# Residue swaps in a nanobody against an MmcQ/YjbR family DNA-binding protein

The target was an MmcQ/YjbR family DNA-binding protein: MSYEQVISKIVREEGVEHSTMMSTPCIRYKGQFMSMMFDRENALIIKVSADRVNELIAQGRGLEFNFTKKRFKEWVLIPLDYEADYESYIYEALEYAKTKA

Starting nanobody, numbered sequentially along the chain: QVQLQESGGGLVQPGGSLRLSCAASGFTFDDYFMSWVRQAPEKGLEWVSTIFPDGRYTYYKDSVKGRFTVSRDNAKNTLYLQMNSLKPEDAAQYYCARFNLDLVDNYEKAFDLRGQGTQVTVSS

Structure prediction before any mutation:
Amino acid sequence: MSYEQVISKIVREEGVEHSTMMSTPCIRYKGQFMSMMFDRENALIIKVSADRVNELIAQGRGLEFNFTKKRFKEWVLIPLDYEADYESYIYEALEYAKTKA
Amino acid sequence: QVQLQESGGGLVQPGGSLRLSCAASGFTFDDYFMSWVRQAPEKGLEWVSTIFPDGRYTYYKDSVKGRFTVSRDNAKNTLYLQMNSLKPEDAAQYYCARFNLDLVDNYEKAFDLRGQGTQVTVSS
Repeated sequence: MSYEQVISKIVREEGVEHSTMMSTPCIRYKGQFMSMMFDRENALIIKVSADRVNELIAQGRGLEFNFTKKRFKEWVLIPLDYEADYESYIYEALEYAKTKA
Repeated sequence: QVQLQESGGGLVQPGGSLRLSCAASGFTFDDYFMSWVRQAPEKGLEWVSTIFPDGRYTYYKDSVKGRFTVSRDNAKNTLYLQMNSLKPEDAAQYYCARFNLDLVDNYEKAFDLRGQGTQVTVSS
């Protein structure tokens, strides 16, 4: 599913809402950042555990968020090539956000 | 001490230009997204522009696109805003702001540092 298709469904989940980050559309769970499209890199950003980020990168499914010297341990880029799996990844981000709420 | 200091504001005529500077000290400047925000009297803060830590990408409020250019010099720990074709509605106190992505889950706290601002006045 495309990002837009997934968010049209997931915002019906309790606590999930449309939001923005630096005027870019995103989704949050009770204020907790979940996911956004990073159009400049043709990739989805999701927030998941640091272990899951490392796992996704090791599997070749994820790319490091490398726009600082400091690594963001809980952010991973999922290339548009894996758009078919975006629903699963965005629901992973929801479950992670629930553990932090 | 952790600090942001804006400068370069002033009085200009409509259509004029100003270049704002923001000097950062006391933290690792190139770890952070940096933003310009502004506040007109009796109004809330308004986001204007954001630049990535490495300068690779910039984002602008629609009403300033094509007129304003944000840039940074990480060797000098300095953020800039070139403002061209200024309009009366651009008059405001301009602040540079540090965006702390580690605090993204508390969006109101993600802008965790700003300076005292510099005044831009546009008079016909």

All structures and binding effects were computed rather than measured.

## F33Y and D105E

For the F33Y/D105E mutant, predicted affinity fell sharply relative to the starting design, the first incumbent. Binder Phe33 in CDR1 had rested on target Met22. In CDR3, Asp105 had touched target Gln32, hydrogen-bonded to the backbone of target Phe33 and formed a salt bridge with target Lys47. The added hydroxyl or the longer acid may have fitted poorly, but the mutant could not be placed reliably, and the swaps were not tested separately.

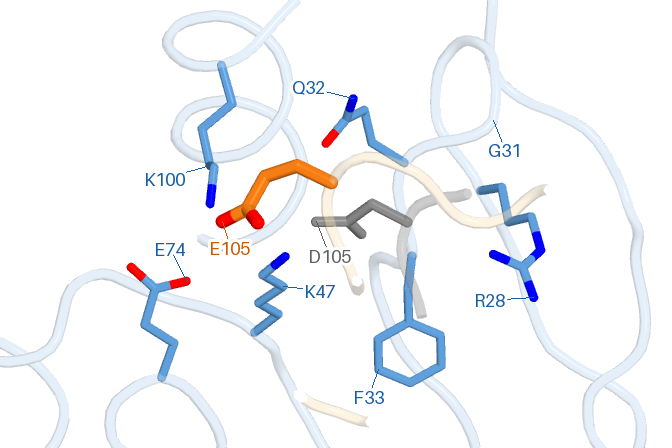
D105E overlaid on the earlier pose, with the old side chain gray, the new one orange and target residues, including Gln32, Phe33 and Lys47, blue. Throughout, dashed lines are the polar contacts of just the one model drawn; the text follows the consensus of the predictions, so the two can differ.

## Y57I and V104D

With Y57I and V104D, modelled affinity was greatly lowered, and no dependable binding geometry emerged. Binder Tyr57 in CDR2 had contacted target Phe38, Arg40, Glu41 and Phe67, hydrogen-bonding to the glutamate. Isoleucine offers neither its ring nor its hydroxyl. Binder Val104 in CDR3 had sat against target Met21, Phe33 and Trp75, a nonpolar patch where burying a carboxylate would probably be costly. Either swap could have caused the loss.

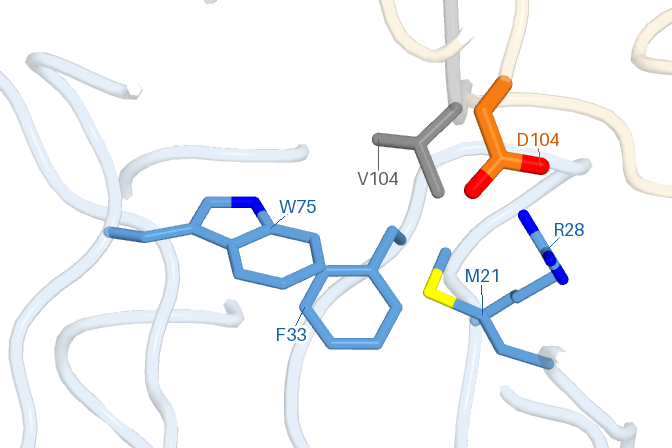
V104D with target Met21, Arg28, Phe33 and Trp75.

## P53D and R56S

The predicted consequence of P53D and R56S was severely weakened binding. In the incumbent's CDR2, Pro53 lay against target Thr68 and Arg56 against target Phe67. The swaps removed a backbone constraint and a long side chain able to cover an aromatic ring. Both might have mattered, although the mutant's placement was too uncertain to tell.

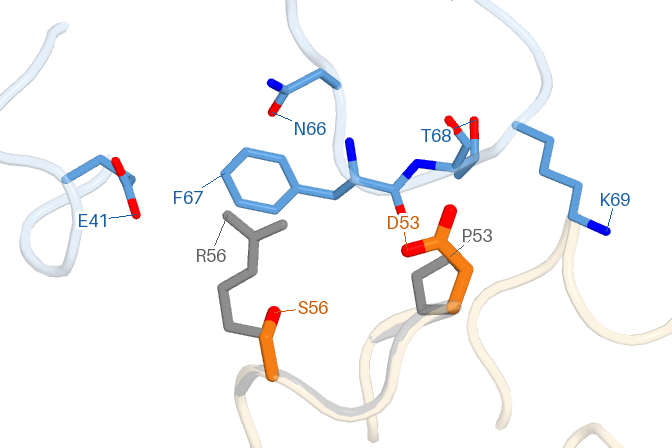
P53D and R56S overlaid on the earlier pose, near target Phe67, Thr68 and Lys69.

## F33Y and Y57N

Given F33Y and Y57N, binding was expected to be greatly diminished, and the complex could not be modelled with confidence. Asparagine can form hydrogen bonds, but is probably too short to replace binder Tyr57 across target Phe38, Glu41 and Phe67. The hydroxyl added at binder position 33, by target Met22, remained an alternative explanation.

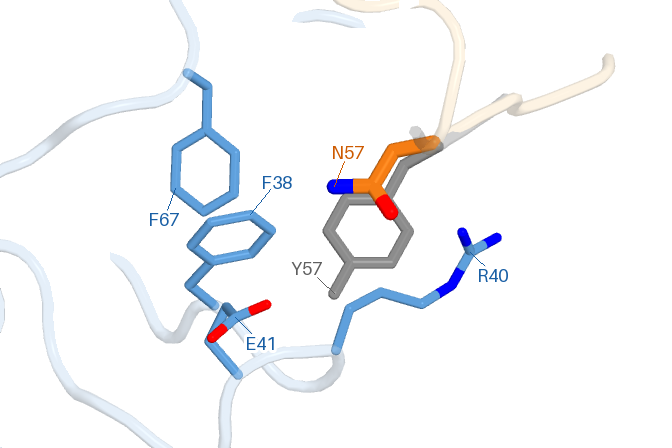
Y57N overlaid on the earlier pose, with target Phe38, Arg40, Glu41 and Phe67.

## P53D

Following P53D alone, computed affinity decreased steeply, and no reliable pose remained. This swap was thus sufficient for a large loss without R56S. Binder Pro53 had met target Thr68, and nearby target Lys69 and Lys70 might have been thought to welcome an acid. The proline's nonpolar ring, or the shape it imposed on CDR2, apparently mattered more than any such attraction.

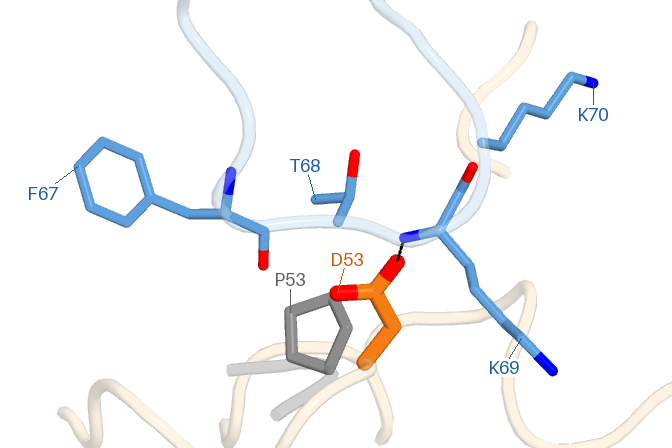
P53D with target Phe67, Thr68, Lys69 and Lys70.

## P53D and Y107D

For the P53D/Y107D mutant, predicted affinity fell far below that of the incumbent, again without a trustworthy pose. Binder Tyr107 in CDR3 had only grazed target Thr20, Met21, Met22 and Arg28. An acid there did not compensate for the missing proline, but its own effect could not be judged against so damaging a background.

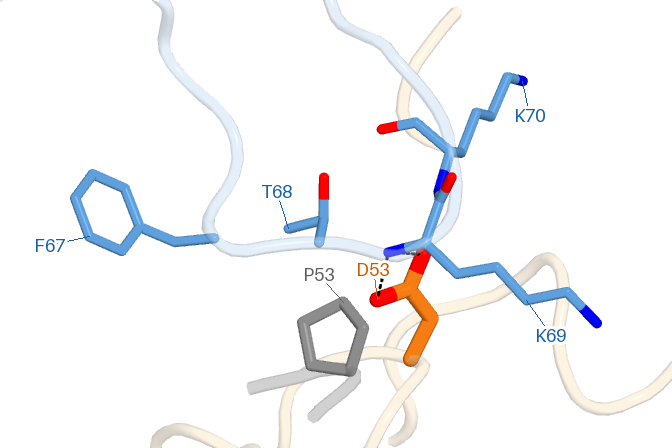
The P53D swap of this pair, beside target Phe67, Thr68, Lys69 and Lys70.

## D30W

With D30W, modelled affinity was neither appreciably raised nor lowered, and the incumbent was retained. Binder Asp30 in CDR1 had both packed against target Lys69 and formed a salt bridge with it. Tryptophan kept only the packing. The salt bridge may have contributed little, or contact between the indole and the lysine's hydrocarbon stem may have offset its loss.

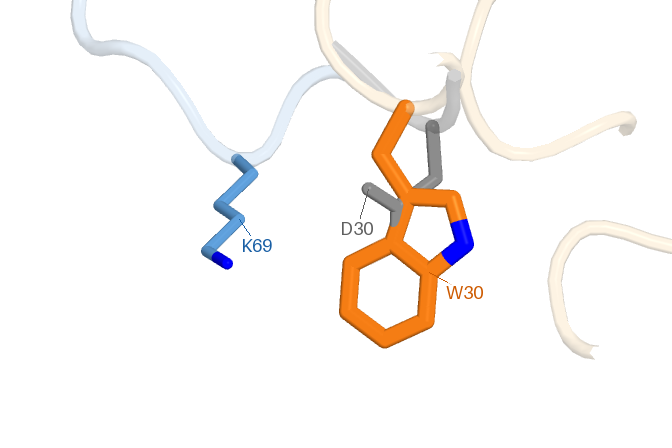
D30W beside target Lys69.

## Y107E

The predicted consequence of Y107E was strengthened binding, and this mutant became the incumbent. Like the tyrosine before it, binder Glu107 made only glancing contact with target Thr20, Met21, Met22 and Arg28, so the contacts did not explain the gain. Longer-range attraction to target Arg28 was one possibility.

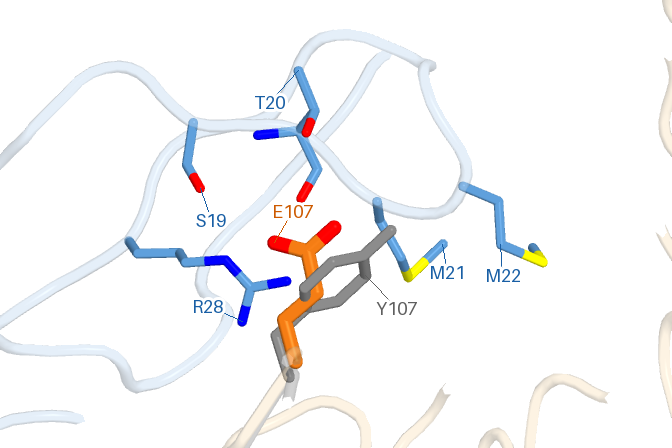
Y107E with target Ser19, Thr20, Met21, Met22 and Arg28.

## T50I

Given T50I, expected binding was essentially unaltered, and the swap was not kept. Threonine and isoleucine at this CDR2 position both leaned on target Met22, while binder Glu107 gained a hydrogen bond to target Thr20 in the mutant. Both side chains are beta-branched, and the methionine contact seemed indifferent to the hydroxyl.

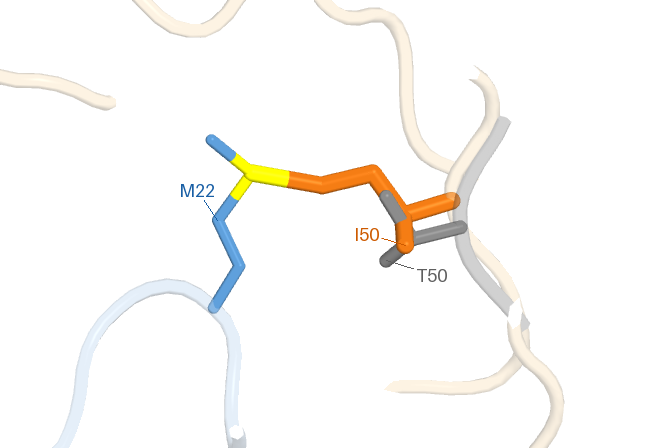
T50I beside target Met22.

## P53L and R56Y

Following P53L and R56Y, computed affinity decreased sharply, leaving the nanobody without a credible pose. Leucine and tyrosine could in principle have replaced the packing of binder Pro53 and Arg56 against target Thr68 and Phe67. The result was consistent with a need for proline's backbone geometry, although R56Y may also have contributed.

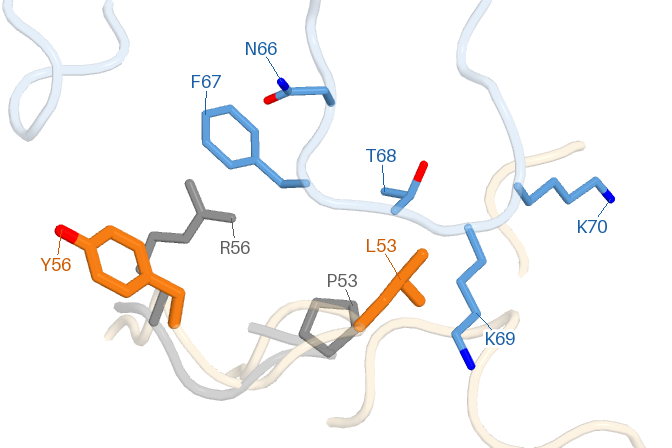
P53L and R56Y along target Asn66 to Lys70.

## D54L

For the D54L mutant, predicted affinity fell, and the incumbent stood. Binder Asp54 in CDR2 had scarcely reached target Phe67, and leucine only brushed that residue and target Lys69. These marginal contacts gave no clear explanation. The aspartate may have supported the CDR2 turn or complemented the lysine-rich target loop.

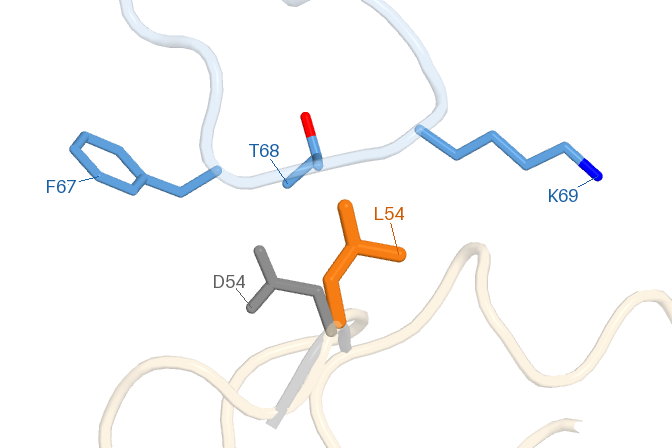
D54L with target Phe67, Thr68 and Lys69.

## D102E and F111Y

With D102E and F111Y, both in CDR3, modelled affinity was raised, and the pair joined Y107E in the incumbent. Binder Glu102 preserved the salt bridge to target Lys70 and, with its extra methylene, also reached target Phe72. Binder Tyr111 settled against target Met22, which phenylalanine had hardly contacted, and binder Leu101 gained contact with target Phe65. Fuller packing plausibly explained the gain, but neither swap could be credited alone.

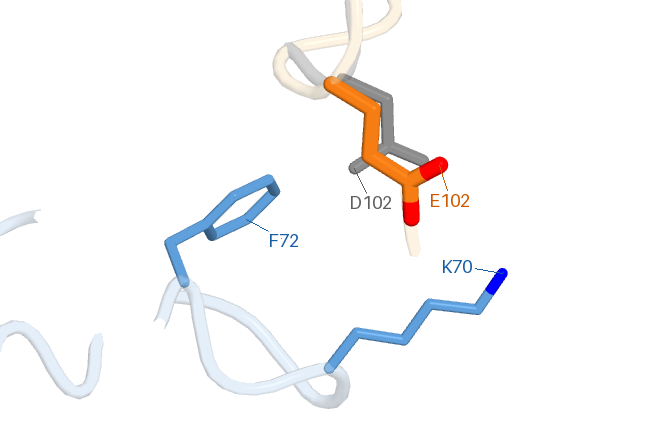
D102E with target Lys70 and Phe72.

## E102D and E107Y

The predicted consequence of the reversions E102D and E107Y was greatly weakened binding. Binder Asp102 lacked the salt bridge to target Lys70 and only skimmed target Phe72. Binder Tyr107 lost the hydrogen bond that Glu107 had by then formed with the backbone of target Met22, and binder Leu101 withdrew from target Met21 and Phe65. This rejected mutant differed from the start only by F111Y, which therefore could not sustain the gains without the glutamates.

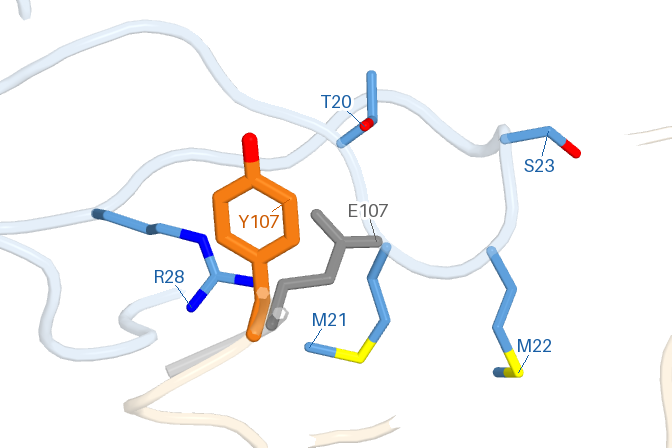
E107Y with target Thr20 to Ser23 and Arg28.

## F33A and D54L

Given F33A and D54L, binding was expected to be much diminished. Alanine at binder position 33 gave up most of the contact with target Met22. Binder Leu54 now lay against target Phe67, Thr68 and Lys69, and binder Phe52 and Arg56 also added contacts. However, the hydrogen bonds from binder Tyr57 to target Glu41 and from the binder Thr58 backbone to target Arg40 disappeared. The new packing apparently did not repay these losses, and D54L had already been unfavorable alone.

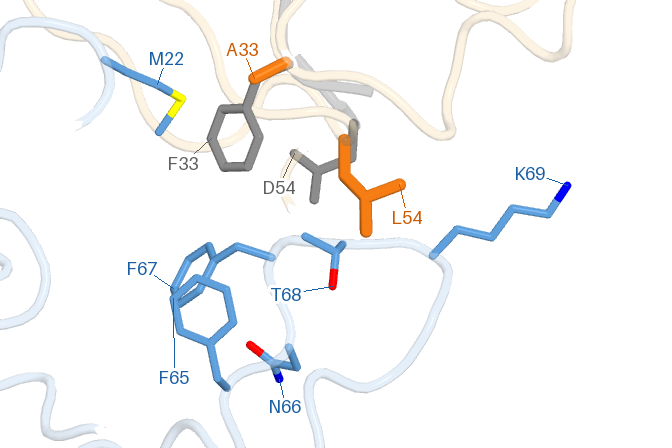
D54L and F33A with target Met22 and Phe65 to Lys69.

## Y32D and D105P

Following Y32D and D105P, computed affinity increased, and both swaps entered the incumbent. The nanobody shifted on the target. In CDR1, where Tyr32 had made no stable contact, Asp32 formed a salt bridge with target Arg71. Binder Asp31 engaged target Thr68 and Lys69 as binder Asp30 released that lysine, and binder Phe33 moved from target Met22 to Phe65 and Phe72.

In CDR3, Pro105 only grazed target Met22, abandoning the aspartate's contacts with target Gln32, Phe33 and Lys47. Binder Glu102 now paired with target Lys47, which may have made Asp105 dispensable. The gain could not be assigned to either swap alone.

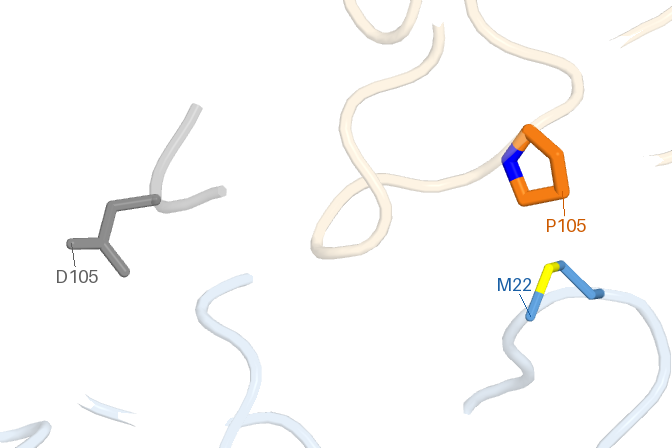
D105P near target Met22, with the old binder overlaid on the new pose.

## D32Y and E102D

For the D32Y/E102D mutant, predicted affinity fell steeply. Binder Tyr32 lay against target Arg71 but could not supply a salt bridge, and binder Asp31 lost its hold on target Thr68 and Lys69. Binder Asp102 still paired with target Lys47, but lacked the glutamate's packing against target Lys47, Phe72 and Trp75 and its hydrogen bonds to target Arg28 and Trp75. Charge alone thus did not reproduce the contacts at position 102, although either reversion could have driven the decline.

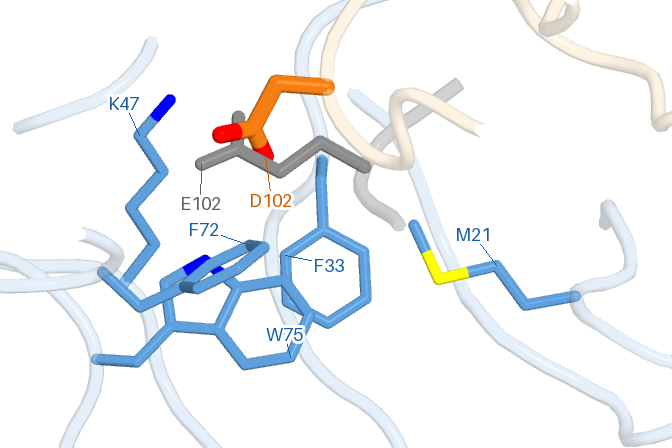
E102D with target Met21, Phe33, Lys47, Phe72 and Trp75.

## R56V and Y59Q

With R56V and Y59Q, modelled affinity was drastically lowered, and no convincing complex was obtained. In CDR2, Arg56 had covered target Phe67, while Tyr59 had spanned target Met22 and Arg40. Valine lacks arginine's reach and glutamine lacks tyrosine's broad ring, so lost packing at either site was a plausible cause.

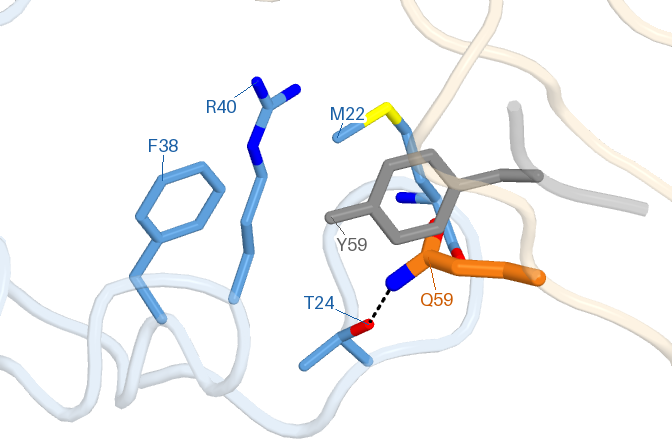
Y59Q with target Met22, Thr24, Phe38 and Arg40.

## F33A and T50F

The predicted consequence of F33A and T50F was far weaker binding, and the incumbent was kept. Binder Ala33 made no lasting contact where phenylalanine had met target Phe65 and Phe72. Binder Phe50 still touched target Met22, but the pose changed: binder Pro53 and Asp54 engaged target Thr68 and Phe67, respectively, while binder Asp31 lost target Thr68 and Lys69. A gap at position 33 or crowding at position 50 could have displaced the nanobody.

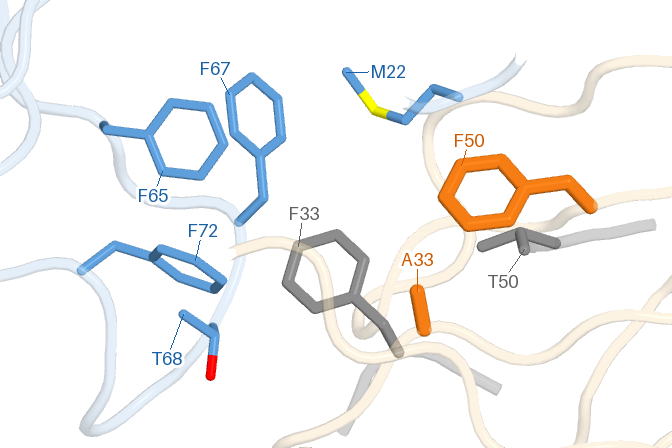
F33A and T50F with target Met22, Phe65, Phe67, Thr68 and Phe72.

## The design carrying Y32D, D102E, D105P, Y107E and F111Y

The last incumbent was the best design overall. It was predicted to bind far better than the start, with moderate confidence in its modelled interface.

Final sequence: QVQLQESGGGLVQPGGSLRLSCAASGFTFDDDFMSWVRQAPEKGLEWVSTIFPDGRYTYYKDSVKGRFTVSRDNAKNTLYLQMNSLKPEDAAQYYCARFNLELVPNEEKAYDLRGQGTQVTVSS

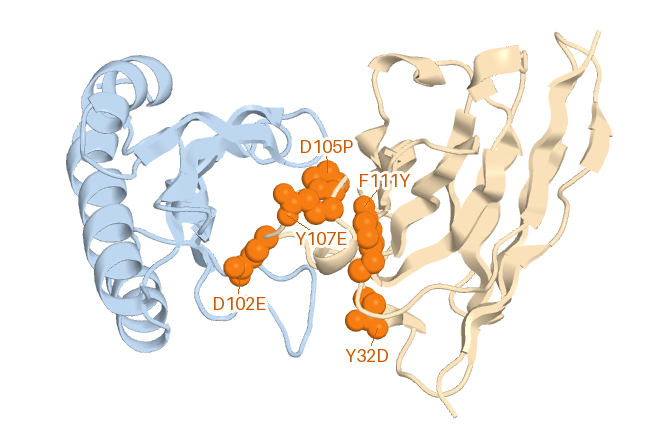
The whole final complex, with the target pale blue, the binder pale orange and side chains that differ from the start as orange spheres.

The predictions favored aromatic and aliphatic side chains over the target's nonpolar surface. Binder Phe33 covered target Phe65 and Phe72, binder Phe52 and Tyr57 covered target Phe38 and Phe67, and binder Leu101 met target Met21, Met22, Phe72 and Trp75. Binder Trp47, Thr50, Tyr59 and Phe99 also gathered around target Met22, and isoleucine had been tolerated at position 50. Several of these roles rested on modelled contacts alone.

Around this core, the favored designs placed acids against the target's basic residues: binder Asp32 at target Arg71, and binder Glu102, long enough to reach target Phe72 and Trp75 as well, at target Lys47. Binder Asp31 hydrogen-bonded to the backbone of target Lys69 and Lys70. Glutamate was also preferred to tyrosine at binder position 107, though it lay outside the main final contacts.

Acids were not favored everywhere, nor was added hydrophobicity: P53D and D54L each reduced predicted binding on their own. On the weaker evidence of paired swaps, the predictions also argued against shrinking binder Phe33, Arg56, Tyr57, Tyr59 or Glu102, placing a bulky ring at position 50, or putting an acid at position 104.